The target is an Acidobacteriota protein of the glyoxalase/bleomycin resistance/extradiol dioxygenase family, possibly a single domain of it: MAITPYLYYEDVAAALKFLAKAFGFEKYGPQMRGPDRKIVHAAMQFGKDVIMMGRPPEYRNPKRLGQATQSLYINVPDVDKHFARSKKAGATVLEEPSDTEYGHRRYGVADPEGHQWYFAHEIRRSKAEGNTSAKSQAKRNMSIKKAGKKAGVSNRGKGTAS

The starting design was an 83-residue minibinder: QSSNAFLEYFNKNPKFDDITFDPNDPQKFVKQAKKEIKKAFKKFIKDNAENLDDEEKEELREQYPEFLEQVEIFLPTMRFARR

Predicted structure:
Amino acid sequence: MAITPYLYYEDVAAALKFLAKAFGFEKYGPQMRGPDRKIVHAAMQFGKDVIMMGRPPEYRNPKRLGQATQSLYINVPDVDKHFARSKKAGATVLEEPSDTEYGHRRYGVADPEGHQWYFAHEIRRSKAEGNTSAKSQAKRNMSIKKAGKKAGVSNRGKGTAS
Amino acid sequence: QSSNAFLEYFNKNPKFDDITFDPNDPQKFVKQAKKEIKKAFKKFIKDNAENLDDEEKEELREQYPEFLEQVEIFLPTMRFARR
């Protein structure tokens, strides 16, 4: 892997628990502690991919700053199942699951410290051409899908919510 | 990946959990942490050699340098984090 994301958190221990519960990430590598015995470095694994996280002193997370300057885009086998898990774990919904115009179904959330995460999977033409979902008022904010009459119509979400 | 068995083993290592980063002597921390990582890998492989298939052994070979690298990769952040 040529790129390993390194995220900063104010509370790494809480982040580890959330990322495991919400996204299915697993602990990876050593957890190192500073003089206050709090975790100052850890890593997590998802499939073959690794992310790292740390706690610089006086760090202010994106939630405190009111803006995130990056997001991560992660492929998962089943976006809808993954979204249900993340929402149940308390992720803040930025973009409900929808079909994009570039052939992915995706959703976006913020974690408790305001880092942004997008999860997606490729839409297969035969699978993506099933019955269109009925439009719902509760889901209008993130994407709009038109009811289709038959297979062969690709559903597309609106642009990214990042 | 079979990495979960070693990760569970390593994450319960009481000697590694006792090592605390000291900003006044970061190289002592590096030496101690790398020593414990090396010992943990060697002991786990020795104790489980007959139960590890080739894929699991290769995963451990890839993990070992990554664990050692992590000991140093955070040091610049902690320098800015001083006191």
């Amino acid at each position: 892997m040529a790129i390993t994301p390194y995220l900063y958190y104010e509370d790494v221990a809480a982040a580890l628990k959330f990322l495991a519960k919400a996204f299915g990430f697993e602990k990876y590598g050593p957890q190192m502690r500073g003089p206050d015995r709090k975790i100052v470095h850890a890593a997590m694994q998802f499939g073959k991919d690794v992310i790292m996280m740390g706690r610089p002193p006086e760090y202010r997370n994106p939630k405190r700053l009111g803006q995130a300057t990056q997001s991560l885009y992660i492929n998962v086998p089943d976006v809808d199942k993954h979204f249900a898990r993340s929402k149940k774990a308390g992720a803040t919904v930025l973009e409900e699951p929808s079909d994009t115009e570039y052939g992915h179904r995706r959703y976006g959330v913020a974690d408790p410290e305001g880092h942004q995460w997008y999860f997606a999977h490729e839409i297969r033409r035969s699978k993506a051409e099933g019955n269109t979902s009925a439009k719902s008022q509760a889901k209008r904010n993130m994407s709009i899908k038109k009811a289709g009459k038959k297979a062969g119509v690709s559903n597309r979400g609106k642009g990214t919510a990042s | 990946q079979s990495s979960n068995a070693f990760l569970e083993y390593f994450n319960k290592n009481p000697k590694f959990d006792d090592i605390t980063f000291d900003p006044n002597d970061p190289q002592k921390f590096v030496k101690q942490a790398k020593k414990e990582i090396k010992k943990a890998f060697k002991k786990f492989i020795k104790d489980n050699a007959e139960n590890l298939d080739d894929e699991e052994k290769e995963e451990l070979r890839e993990q070992y340098p990554e664990f050692l690298e992590q000991v140093e990769i955070f040091l610049p952040t902690m320098r800015f984090a001083r006191r």

The site centred on a long target loop that included Y28, P30, M32 and R37, next to strands bearing Y6, Y8, H41 and M52. Binder phenylalanines from all four helices gathered around the target's P30 and M32, while the binder's fourth helix continued across the strands toward target P56. The structures and all changes in binding described here came from computation, not from experiment.

## Candidate 1: Q1Y and T20Y

Binder Q1 had no lasting contact with the target, whereas T20, in a loop, lay against target G34 and hydrogen-bonded to R37. With tyrosine at both positions, the design ranked lower and could not be placed reliably. A large ring may have fitted poorly where threonine met the target loop, though the two replacements were not separated.

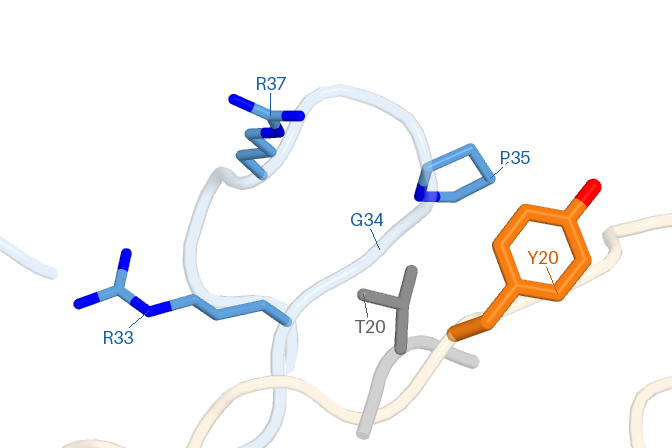
T20Y near target G34, P35 and R37, with the old side chain in gray, the new one in orange and target residues in blue. Dashes in these pictures mark polar contacts in a single prediction; the text follows the consensus of the predictions, so the two can differ.

## Candidate 2: D17S, E66D and F74H

In the binder, D17 made a backbone hydrogen bond to target R37, E66 hydrogen-bonded to target Y28, and F74 rested on target M32 and H41. The modelled interaction became much weaker, with no dependable pose. Aspartate may have been too short to reach the tyrosine, or histidine too polar beside the methionine.

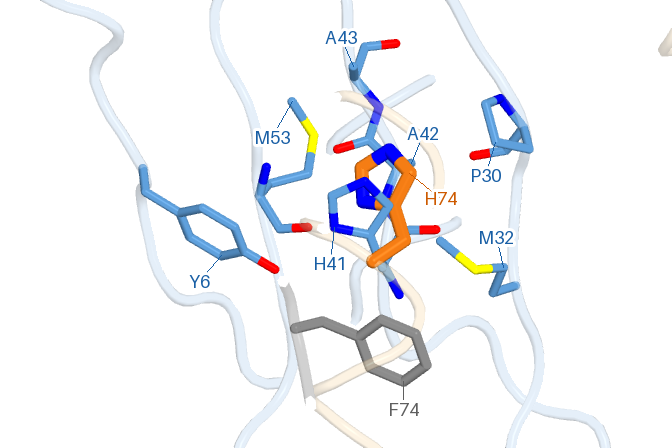
F74H among target Y6, P30, M32 and H41.

## Candidate 3: F10Y and F16D

Both binder phenylalanines touched target P30, and F16 also reached M32. This candidate ranked far below the starting design, and its position on the target was uncertain. Aromatic faces stack well on proline, so putting a charged aspartate in place of one was plausibly costly. The hydroxyl added at position 10 could also have contributed.

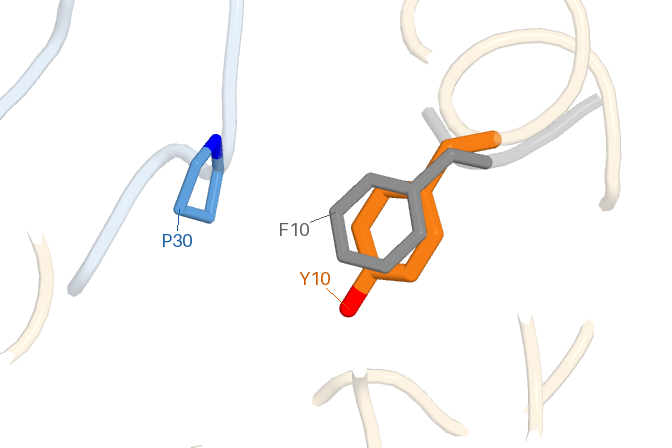
F10Y beside target P30.

## Candidate 4: F16Y and F29V

These replacements altered two binder rings on target M32: F16, which also covered P30, and F29 from the third helix. The result was a much weaker modelled interaction and no trustworthy structure. Valine probably left a gap beside the methionine or within the binder's core, and the tyrosine hydroxyl may have lacked a partner.

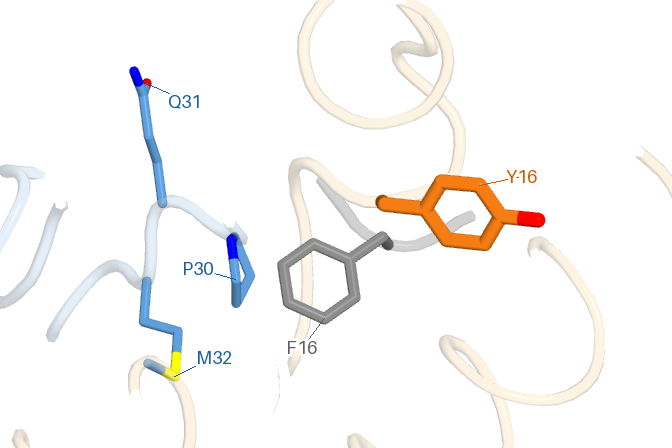
F16Y with target P30, Q31 and M32.

## Candidate 5: F10A and F74K

Binder F10 had covered target P30, and F74 had lain against target M32 and H41. The pair of replacements ranked lower, without a well-defined pose, so the starting design remained the current lead. Alanine would have exposed the proline and lysine would have brought a charge into a largely nonpolar spot, either of which could explain the drop.

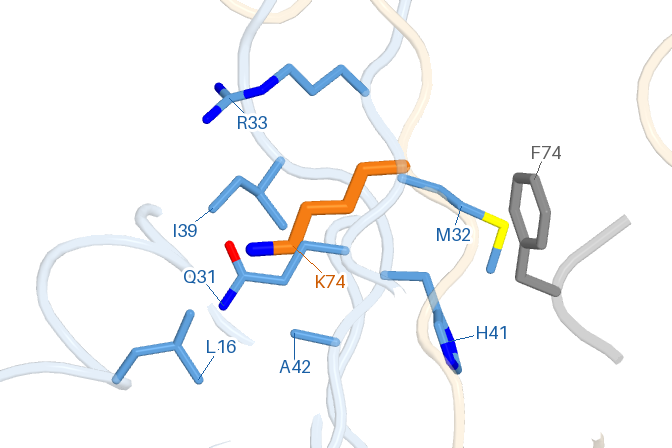
F74K near target M32, R33 and H41.

## Candidate 6: N4R and T77M

Binder N4, in the first helix, only grazed target E26, while T77, in the fourth, touched target Y8 and P56. The modelled interaction grew stronger, and both replacements were carried forward. R4 formed a salt bridge with target E26, and M77 settled against target Y6, although binder M78 lost its contact with target V40. Arginine's reach and charge suited the glutamate, as methionine suited an aromatic neighbour, so both may have helped.

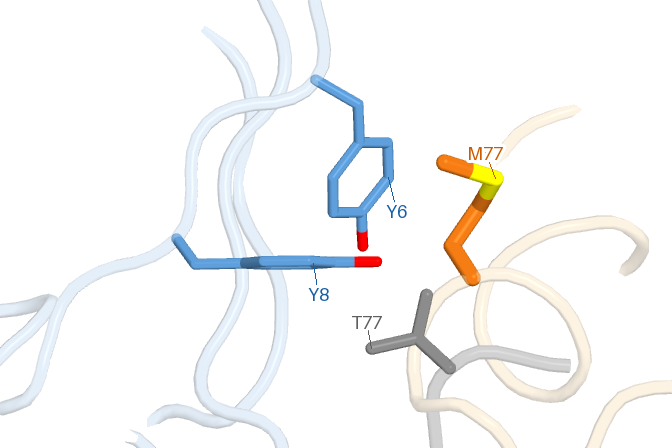
T77M beside target Y6 and Y8.

## Candidate 7: L7Y, F10L and Q63W

Binder L7 and Q63 both leaned on target Y28, and F10 sat on target P30. Against the current lead, this combination ranked far lower and yielded no credible pose. Two bulky aromatics may have crowded the target tyrosine just as the proline lost a flat partner.

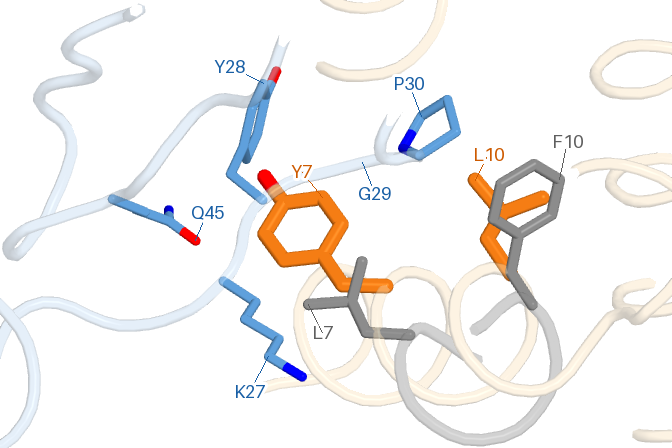
L7Y and F10L along target K27, Y28, G29 and P30.

## Candidate 8: N11H, Q70W and M77F

Binder N11 brushed target K27 and G29, and M77 touched target Y6. Binder Q70 was more deeply involved, lying against target P30, H41 and M52 and hydrogen-bonding to H41 and the Y28 backbone. The modelled interaction weakened sharply, and the complex could not be predicted with confidence. Tryptophan was a likely culprit, being much larger and unlikely to reproduce both of glutamine's bonds, but the other new rings could not be excluded.

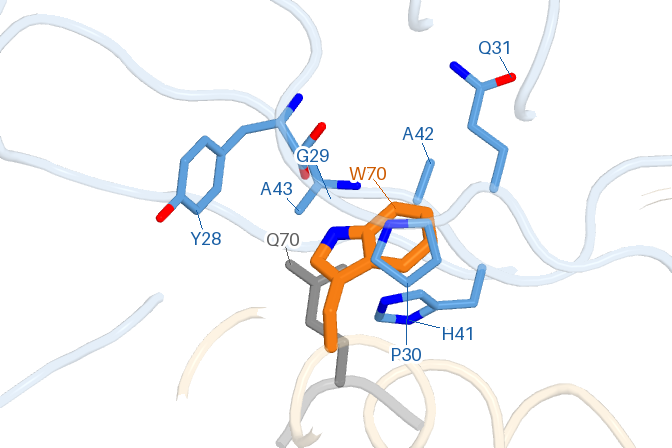
Q70W near target Y28, P30 and H41.

## Candidate 9: F10M and Q70L

Binder F10 and Q70 shared target P30, with Q70 also touching M52 and bonding to H41 and the Y28 backbone. Exchanging them for methionine and leucine ranked far lower and left the binding mode unresolved. Leucine is close to glutamine in size but has no side-chain hydrogen bonds to offer, so nonpolar bulk alone may not have sufficed. Losing the ring at position 10 was an equally possible cause.

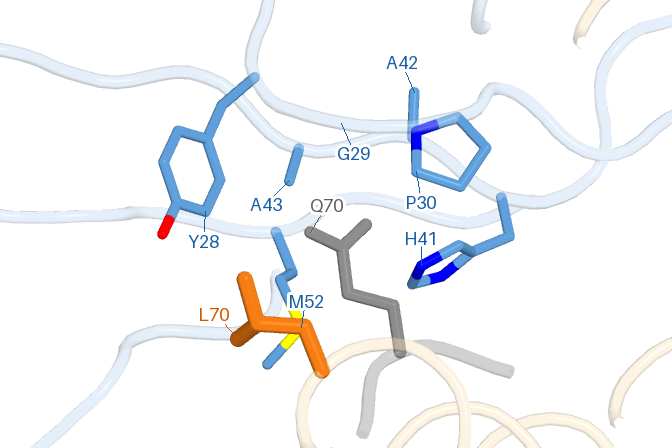
Q70L among target Y28, P30, H41 and M52.

## Candidate 10: S2R and L7N

Binder S2 had no persistent target partner, and L7 rested against target Y28. This candidate ranked higher and became the current lead. R2 lay along target Y28 and V50 and hydrogen-bonded to the K48 backbone. N7 still touched target Y28 but added bonds to the backbone of K27 and G29. The gain probably reflected polar groups finding exposed target backbone, which leucine's side chain could not engage.

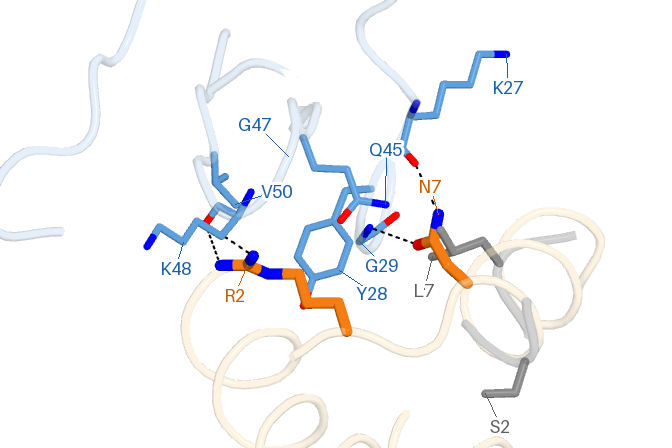
L7N and S2R with target K27, Y28, G29, K48 and V50.

## Candidate 11: R2K and D17E

Binder R2 touched target Y28 and V50 and bonded to the K48 backbone, while D17 made a backbone hydrogen bond to target R37. The modelled interaction was essentially unchanged, and neither replacement was kept. K2 retained the nonpolar contacts but lost the hydrogen bond. E17 traded target R37 for a salt bridge with R33, and binder T20 also lost its bond to R37. Gains and losses may have cancelled.

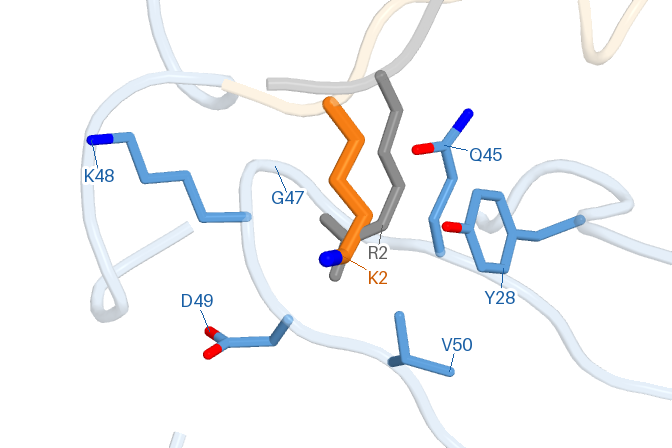
R2K beside target Y28, K48 and V50.

## Candidate 12: N11Q and F74G

Binder N11 made only glancing contact with target G29, whereas F74 lay on target M32, V40 and H41. The design ranked higher, and both replacements entered the current lead. Q11, one methylene longer, reached target K27 and hydrogen-bonded to Q31 and the G29 backbone. G74 hardly met the target, but binder M77 now reached target V40. The binder's loop also changed its contacts, gaining a backbone bond from I19 to target R37 and losing bonds at T20 and F21. Glutamine's bonds may have outweighed the missing ring, or removing it may have let the helix settle.

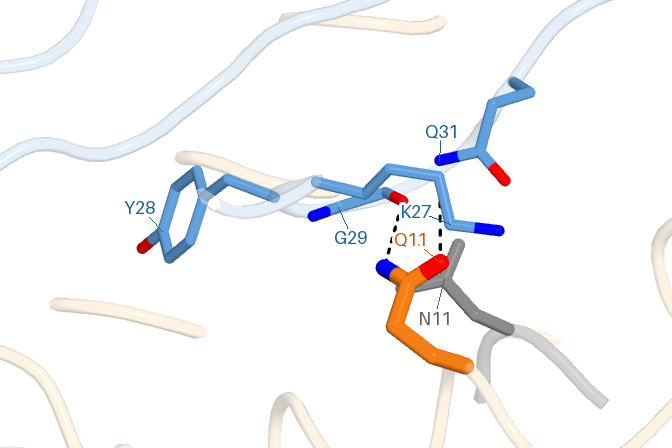
N11Q with target K27, G29 and Q31.

## Candidate 13: I19V and V71I

Binder I19 made a backbone hydrogen bond to target R37, and V71 just reached target M32. The candidate ranked about level with the current lead and was not carried forward. V19 preserved the bond, as expected for a main-chain interaction. I71 met target P30 and M32, and binder M78 picked up target R33, yet these added contacts brought no clear predicted benefit.

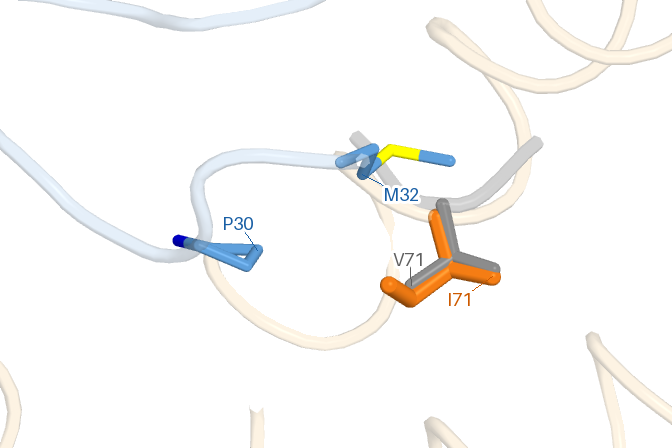
V71I beside target P30 and M32.

## Candidate 14: F16S and M77R

Binder F16 covered target P30 and M32, and M77 by now spanned target Y6, Y8, V40, G54 and P56. The modelled interaction got weaker. S16 only skimmed target P30, while R77 hydrogen-bonded to target Y6 but otherwise kept only V40. The binder's I19 and P23 also lost hold of target R37 and P35. One new hydrogen bond apparently could not repay the loss of nonpolar contact in two places.

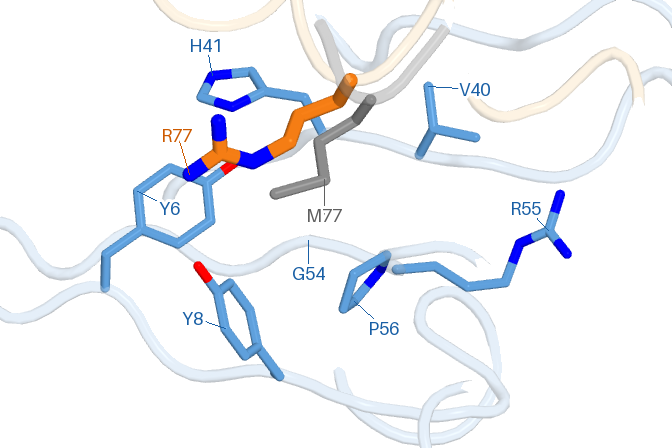
M77R near target Y6, Y8, V40 and P56.

## Candidate 15: P23T, Q63T and M77I

Binder P23 touched target P35, Q63 leaned on target Y28, and M77 lay across target Y6, Y8, V40, G54 and P56. Together the replacements ranked higher, giving a new current lead. T23 largely let go of target P35, and T63 stayed on Y28. I77 left the two target tyrosines and fitted against V40, G54, R55 and P56, while binder F21 and M78 gained target G34 and R33. A compact, branched side chain may have seated the helix better, though its effect was not isolated.

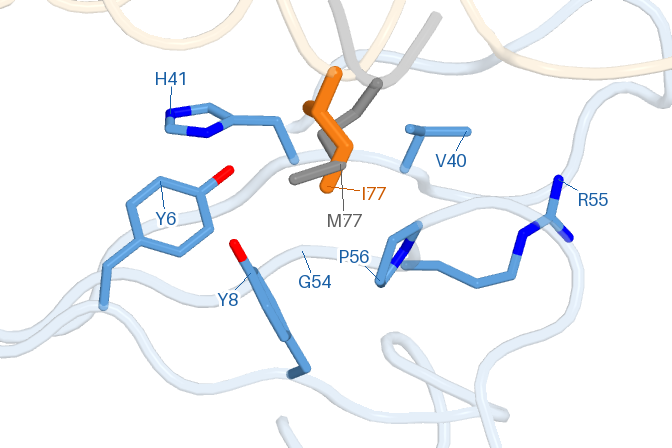
M77I with target V40, G54, R55 and P56.

## Candidate 16: Q1Y, F16Y and G74L

Binder Q1 had no stable contact, F16 sat on target P30 and M32, and G74 scarcely reached target M32 and H41. The modelled interaction became far weaker, and the replacements were dropped. Y1 found target K48 and L74 met target Y6 and H41, but Y16 only brushed P30 and Q31. The pose shifted, and despite new bonds to target K27, binder Q11 lost its bonds to G29 and Q31, and D17 its bond to R37. The added hydroxyl or the refilled space at position 74 may have displaced the binder.

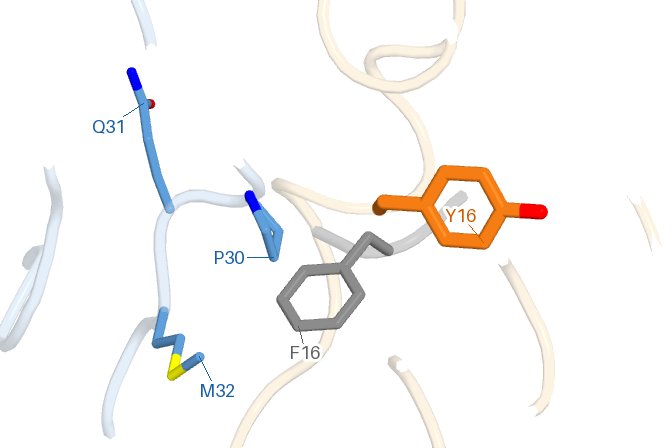
F16Y near target P30, Q31 and M32.

## What the predictions favored

The best design overall was candidate 15, which ranked far above the start and had a confidently predicted interface. It carried S2R, N4R, L7N, N11Q, P23T, Q63T, F74G and T77I.

Its sequence was: QRSRAFNEYFQKNPKFDDITFDTNDPQKFVKQAKKEIKKAFKKFIKDNAENLDDEEKEELRETYPEFLEQVEIGLPIMRFARR

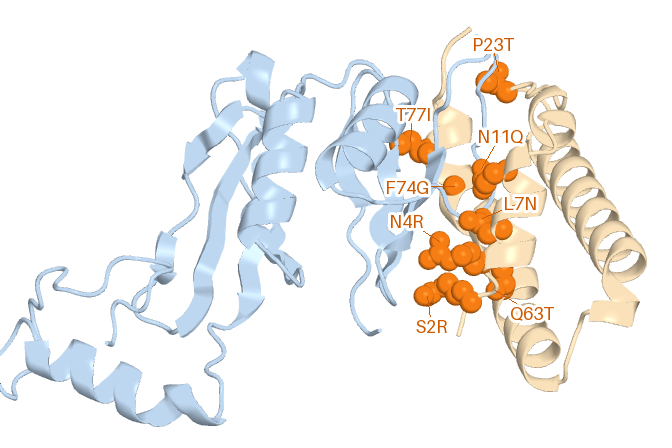
The final complex, with the target in pale blue, the binder in pale orange and side chains that differ from the start as orange spheres.

Since replacements always came in groups, the preferences at single positions remained inferences. The predictions favored a phenylalanine cluster, binder F10, F16, F29 and F67, over target P30 and M32. Every candidate that altered F10, F16, F29 or the neighbouring Q70 ranked lower, even with tyrosine at 10 or 16, while F67 went untested.

Beside that cluster, they favored polar side chains long enough to find partners: binder R4 for target E26, N7 and Q11 for the backbone at target K27 and G29, and R2, or possibly lysine, along target Y28 and V50. Binder E66 kept its hydrogen bond to target Y28, and D17 and I19 held target R37 through backbone bonds. Near target V40 and P56, an aliphatic residue such as isoleucine at binder position 77 did well, with glycine accommodated at 74.

Features to avoid, judging by the lower-ranked candidates, were bulky aromatics at binder positions 7, 63 and 70, charge at 16, 74 or 77, and any thinning of the aromatic cover over the target's P30.